# Substitutions in a nanobody against a HicA toxin

The target is an addiction module toxin of the HicA family.

Target sequence: MPVSGKEFCRVLSQNGWYLARVSGSHHIYKHEDLNKIATIPIHGSRDLRYGTYKKLLKDTGLTEDDF

Starting nanobody, numbered sequentially: QVQLVESGGGSVQAGGSLRLSCAASGNTSSLIAMGWFRQGPGKEREGVASIVRALDIPYYTDSVKGRFTISQDNAKNTIYLQMNSLKPEDTAMYFCAGRVNGDTPPLRPEGYAYWGRGTQVTVSS

Folding the sequences together gives this model.
């Protein structure tokens, strides 16, 4: 079940990811050990669109159980 | 330009508490994060805690987890560090720092563009 971009970022921060930069509504996270980038759209407290949420899970290696 | 002013330092017995404040002024909208760093006698400056301003997401160094809490009041452009269960090894000059965009982990001093003058914290046994 999708979560907000803010909640996604909170879970990222607990899993070795950190905020590298902000560009408009996009918060760009990097992993401390890997050359991986995740771009999280932040629109207040609104949930991520389902497709975006699923893509982010795949790209970051997080699972729904991490939320 | 961003200016950072720390306050709240002092002397306290081990086990005690202190609360630091850091007020930011100037072009504060450029800051994506703010944080606390410290430098003890004979040591290099180290990250203590930082907070992502837009999302209120904190980061802590391991030695302070469970004892220190970073927080912010964005209306006042101020961050705080609540320090509980203080130990003599927490004795240091504490610096407030502000970060614009960068490509460094959140507790690395190299990622911070603006620095306060520091406030001394001394914990006696």
């Amino acid at each position: 079940m999708p979560v907000s971009g803010k909640e996604f970022c909170r879970v990222l921060s607990q899993n070795g990811w950190y905020l590298a930069r902000v560009s408009g509504s996009h918060h760009i996270y990097k992993h401390e050990d890997l050359n991986k980038i995740a771009t999280i759209p932040i629109h207040g407290s609104r949930d991520l669109r389902y497709g975006t949420y699923k893509k982010l899970l795949k790209d970051t290696g997080l699972t729904e159980d991490d939320f | 330009q961003v200016q950072l002013v720390e306050s709240g330092g002092g002397s306290v017995q081990a086990g005690g508490s202190l609360r630091l404040s850091c007020a930011a002024s100037g072009n504060t909208s450029s800051l994506i994060a703010m944080g606390w760093f410290r430098q003890g006698p004979g040591k290099e400056r180290e990250g203590v805690a930082s907070i992502v301003r837009a999302l209120d997401i904190p980061y802590y160094t391991d030695s302070v987890k469970g004892r220190f809490t970073i927080s912010q009041d964005n209306a006042k452009n101020t961050i705080y560090l609540q320090m509980n269960s203080l130990k003599p090894e927490d004795t240091a000059m504490y610096f407030c720092a502000g970060r614009v965009n960068g490509d460094t982990p959140p507790l690395r001093p190299e990622g911070y563009a603006y620095w306060g003058r520091g406030t001394q914290v001394t914990v006696s046994s």

All structures and binding effects here come from computation rather than measurement.

## 1. I57W

The binder's I57, in CDR2, packs against the target's helical C9 and R10. Would I57W leave binding unaffected?

No, predicted binding drops sharply, and no reliable pose emerges. Tryptophan may be too bulky beside this helix.

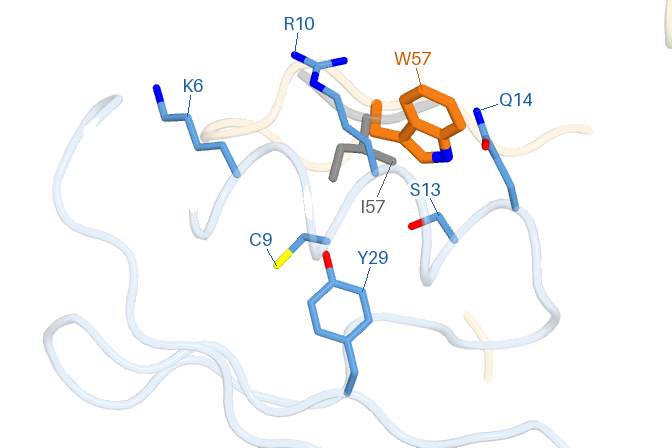
I57W near target C9 and R10, with the old side chain gray, the new one orange and target residues blue. Here and below, any dashes link polar atoms that lie close in one sampled model; the text counts only contacts that most of the models share.

## 2. G102F

In CDR3, G102 makes a backbone-to-backbone hydrogen bond with target A20. Would swapping in G102F be an upgrade?

No, it is a predicted downgrade, with an uncertain pose. A large ring probably fits poorly where the backbones meet.

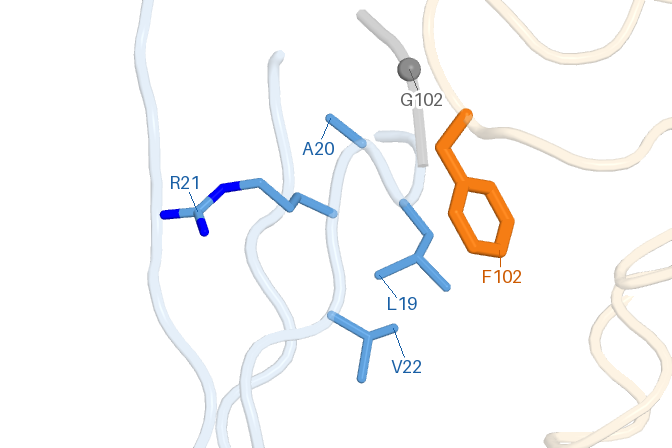
G102F near target A20 and R21.

## 3. I57F

What happens when I57F replaces the isoleucine resting against target C9 and R10?

Predicted binding stays about level. Phenylalanine keeps R10, loses C9 and reaches S13 and Q14, apparently an even trade. The starting design remains the best so far.

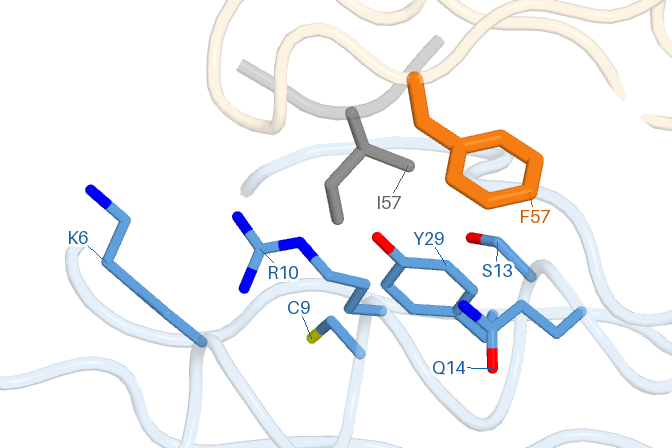
I57F near target R10, S13 and Q14.

## 4. T104Q

T104, in CDR3, only grazes target Y18. Is it true that T104Q would leave binding unaffected?

Yes, predicted binding is essentially unchanged. Glutamine also just brushes Y18, suggesting that neither side chain contributes much. Threonine stays.

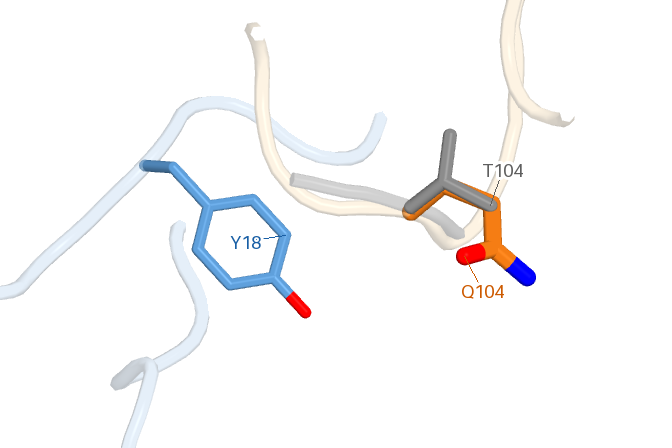
T104Q beside target Y18.

## 5. L55W

L55, in CDR2, nestles among target K6, C9, H27 and I42. Suppose it becomes tryptophan: is that an upgrade?

No, the prediction is a large downgrade, without a dependable pose. This meeting point of helix, strand and loop probably lacks room for a double ring.

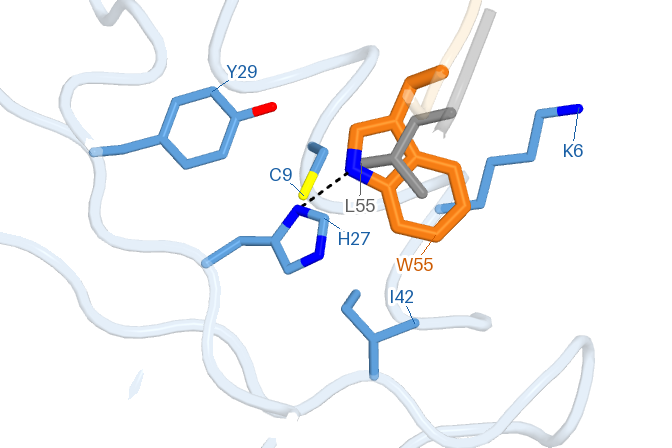
L55W among target K6, C9, H27 and I42.

## 6. A54E

A54, in CDR2, makes only faint contact with target H27. What happens to binding with A54E?

Predicted binding improves. Glutamate lies against H27 and hydrogen-bonds to it, so its length and carboxylate seem to engage a partner that alanine could hardly reach. This becomes the best design so far.

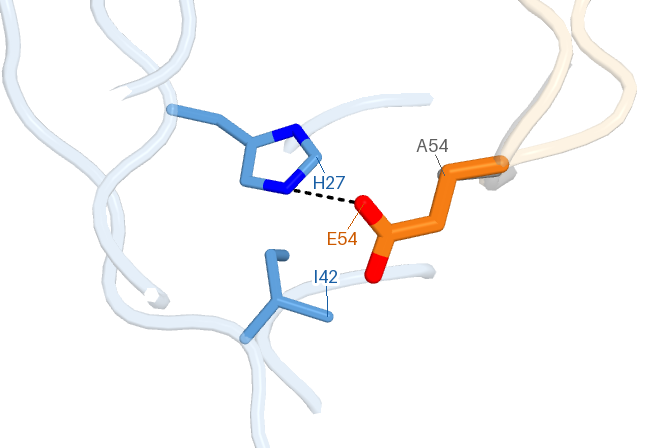
A54E near target H27 and I42.

## 7. G102S

The binder's G102 pairs with target A20 through their backbones. Would G102S leave binding unaffected?

No, predicted binding rises greatly, and the substitution is kept alongside A54E. The A20 bond remains, and binder D103 gains a backbone hydrogen bond to target Y18. Serine adds no contact itself. Being small but less flexible than glycine, it may steady the loop against the target's strand.

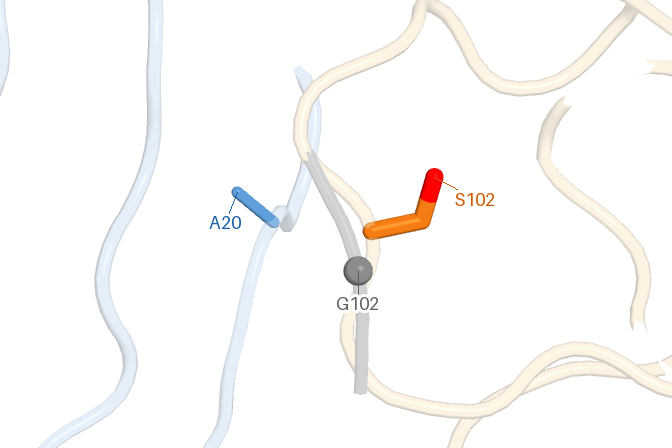
G102S beside target A20.

## 8. P106R

P106, in CDR3, rests against target Y18. Would swapping in P106R be an upgrade?

Yes, it is a predicted upgrade. Arginine packs against target S13 and Y18 and hydrogen-bonds to the backbones of S13 and W17, while binder Y59 gives up its contacts with those three residues. Arginine's long stem and hydrogen-bond donors appear to serve this patch better. The best design so far now carries A54E, G102S and P106R.

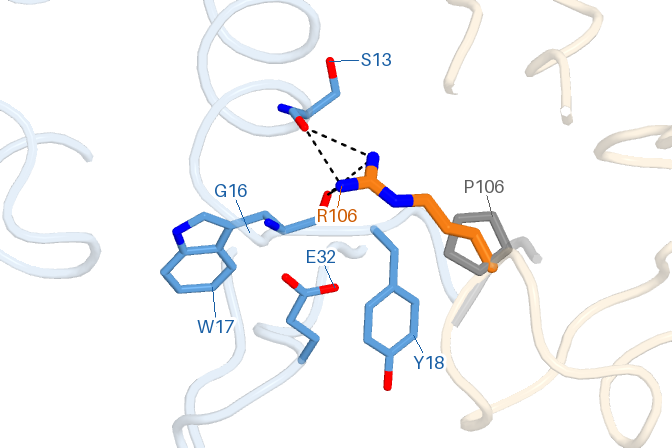
P106R near target S13, W17 and Y18.

## 9. N101L

N101, in CDR3, lies against target R21 and hydrogen-bonds to the backbone of V22. What happens with N101L?

Predicted binding deteriorates badly, and the pose becomes unreliable. Leucine is similar in size but its side chain cannot hydrogen-bond, which suggests that the amide matters.

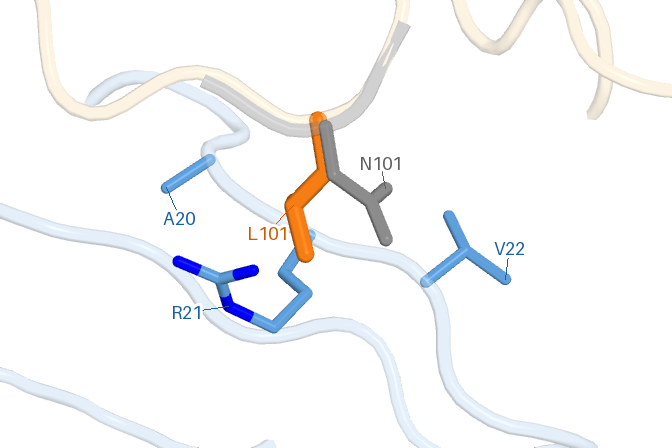
N101L overlaid on the earlier design's pose, near target R21 and V22.

## 10. Y59T

Y59, in CDR2, now only skims target S13. Is it true that Y59T would leave binding unaffected?

No, predicted binding drops. Threonine makes no consistent target contact, but losing so faint a touch hardly explains the result. Tyrosine might support neighboring binder residues.

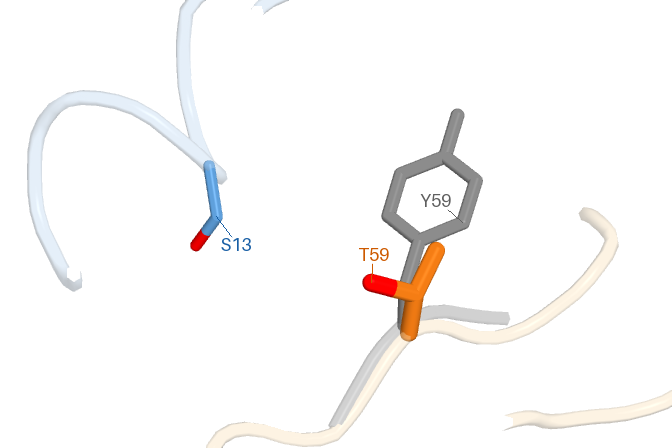
Y59T near target S13.

## 11. P105L

P105, in CDR3, sits against target Y18. Suppose the binder takes P105L: is that an upgrade?

No, it is a steep predicted downgrade, with no trustworthy pose. Proline probably both fits the aromatic ring and holds the loop's shape in a way leucine cannot.

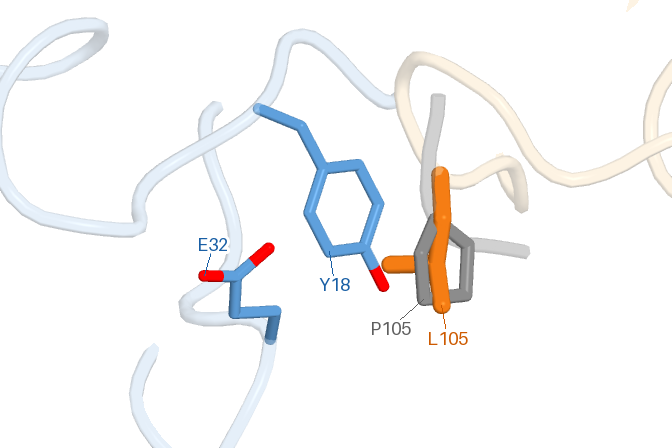
P105L overlaid on the earlier design's pose, near target Y18 and E32.

## 12. I57F

The binder's I57 still contacts target C9 and R10. What happens when I57F joins A54E, G102S and P106R?

Predicted binding deteriorates. Phenylalanine now touches K6, C9 and R10, rather than reaching S13 and Q14 as in design 3. These contacts do not explain the decline, though the intervening substitutions may leave the ring less freedom to settle.

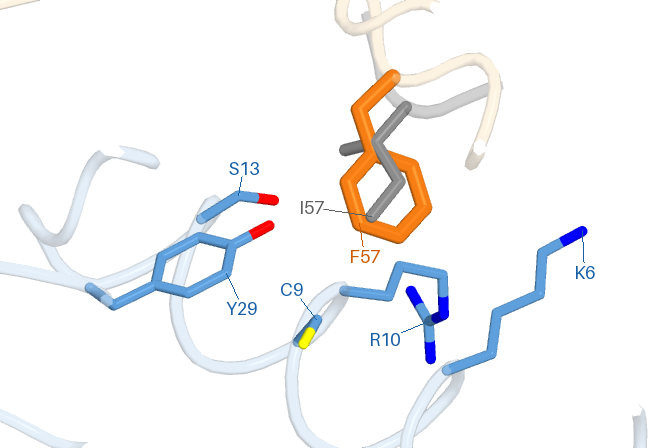
I57F near target K6, C9 and R10.

## 13. S102P

The binder's S102 holds the backbone hydrogen bond with target A20. Would S102P leave binding unaffected?

No, predicted binding falls sharply. Proline scarcely reaches A20, and binder D103 loses its backbone bond to Y18, although it gains packing against target K30. Proline has no backbone NH and restricts the chain's shape, either of which could break the pairing.

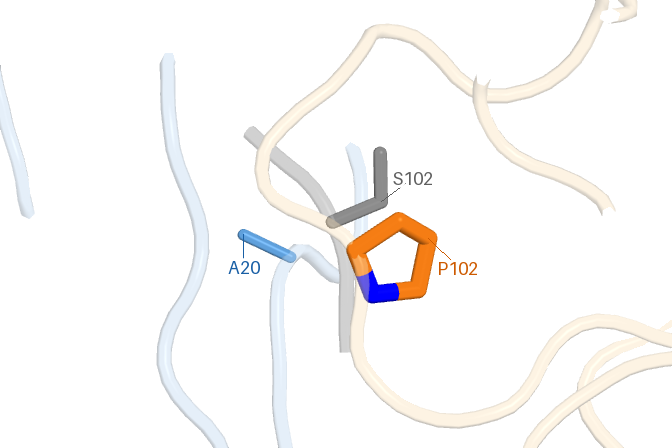
S102P beside target A20.

## 14. I32Y

I32, in CDR1, packs against target L19 and V22. Would swapping in I32Y be an upgrade?

No, predicted binding is far weaker, and no convincing pose is found. Tyrosine's large ring and hydroxyl may fit poorly on this nonpolar patch.

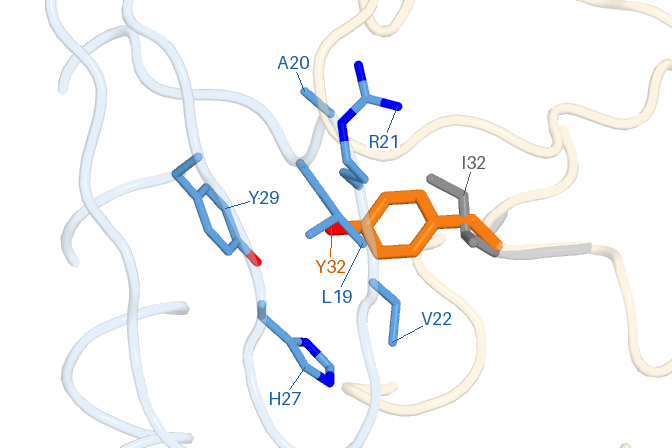
I32Y overlaid on the earlier design's pose, near target L19 and V22.

## 15. L55P

The binder's L55 touches target K6, C9, H27 and I42. What happens to binding with L55P?

Predicted binding stays about level. Proline keeps only K6 and C9, but its neighbors adjust. Binder E54 gains a salt bridge with K6 and trades its earlier H27 hydrogen bond for one involving backbone, while binder I57 reaches target S13. The gains seem to offset the losses, and leucine stays.

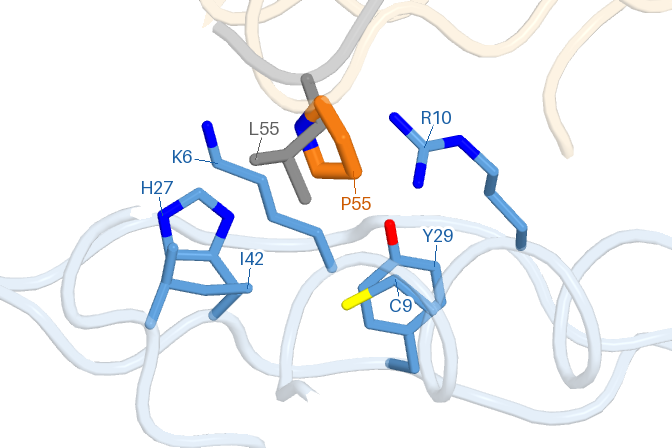
L55P among target K6, C9, H27 and I42.

## 16. I32T

The binder's I32 covers target L19 and V22. Is it true that I32T would leave binding unaffected?

No, predicted binding drops steeply, and the pose is uncertain. Threonine is branched like isoleucine but smaller and polar. Together with I32Y, this suggests that the patch needs a nonpolar side chain of fitting size.

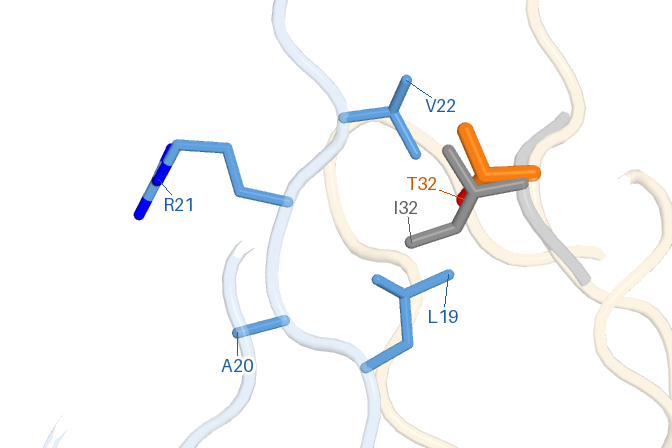
I32T overlaid on the earlier design's pose, near target L19 and V22.

## What this target wants

The best design overall is design 8, carrying A54E, G102S and P106R. It has a confidently modelled interface and far better predicted binding than the start.

Its sequence: QVQLVESGGGSVQAGGSLRLSCAASGNTSSLIAMGWFRQGPGKEREGVASIVRELDIPYYTDSVKGRFTISQDNAKNTIYLQMNSLKPEDTAMYFCAGRVNSDTPRLRPEGYAYWGRGTQVTVSS

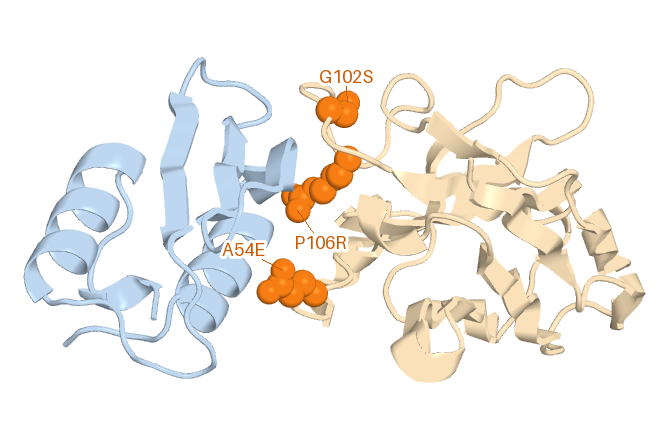
The final complex, with the target pale blue, the binder pale orange and side chains that differ from the start as orange spheres.

The predictions favor a CDR3 that hydrogen-bonds along the target's strand from Y18 to V22. That means asparagine at binder position 101, a small serine at 102, proline at 105 against Y18, and arginine at 106 reaching the S13 and W17 backbones. Binder R99 also bonds to the L19 backbone and D103 forms a salt bridge with K30, though neither was varied.

Elsewhere, they favor moderately sized nonpolar side chains: isoleucine at 32 on target L19 and V22 (with the untested V52 also on L19), leucine or proline at 55, and isoleucine at 57 against the helix. Glutamate at 54 suits target H27, and tyrosine at 59 is worth keeping despite its faint contact.

They argue against aromatic bulk at 32, 55, 57 and 102, threonine at 32 or 59, leucine at 101 or 105, and proline at 102.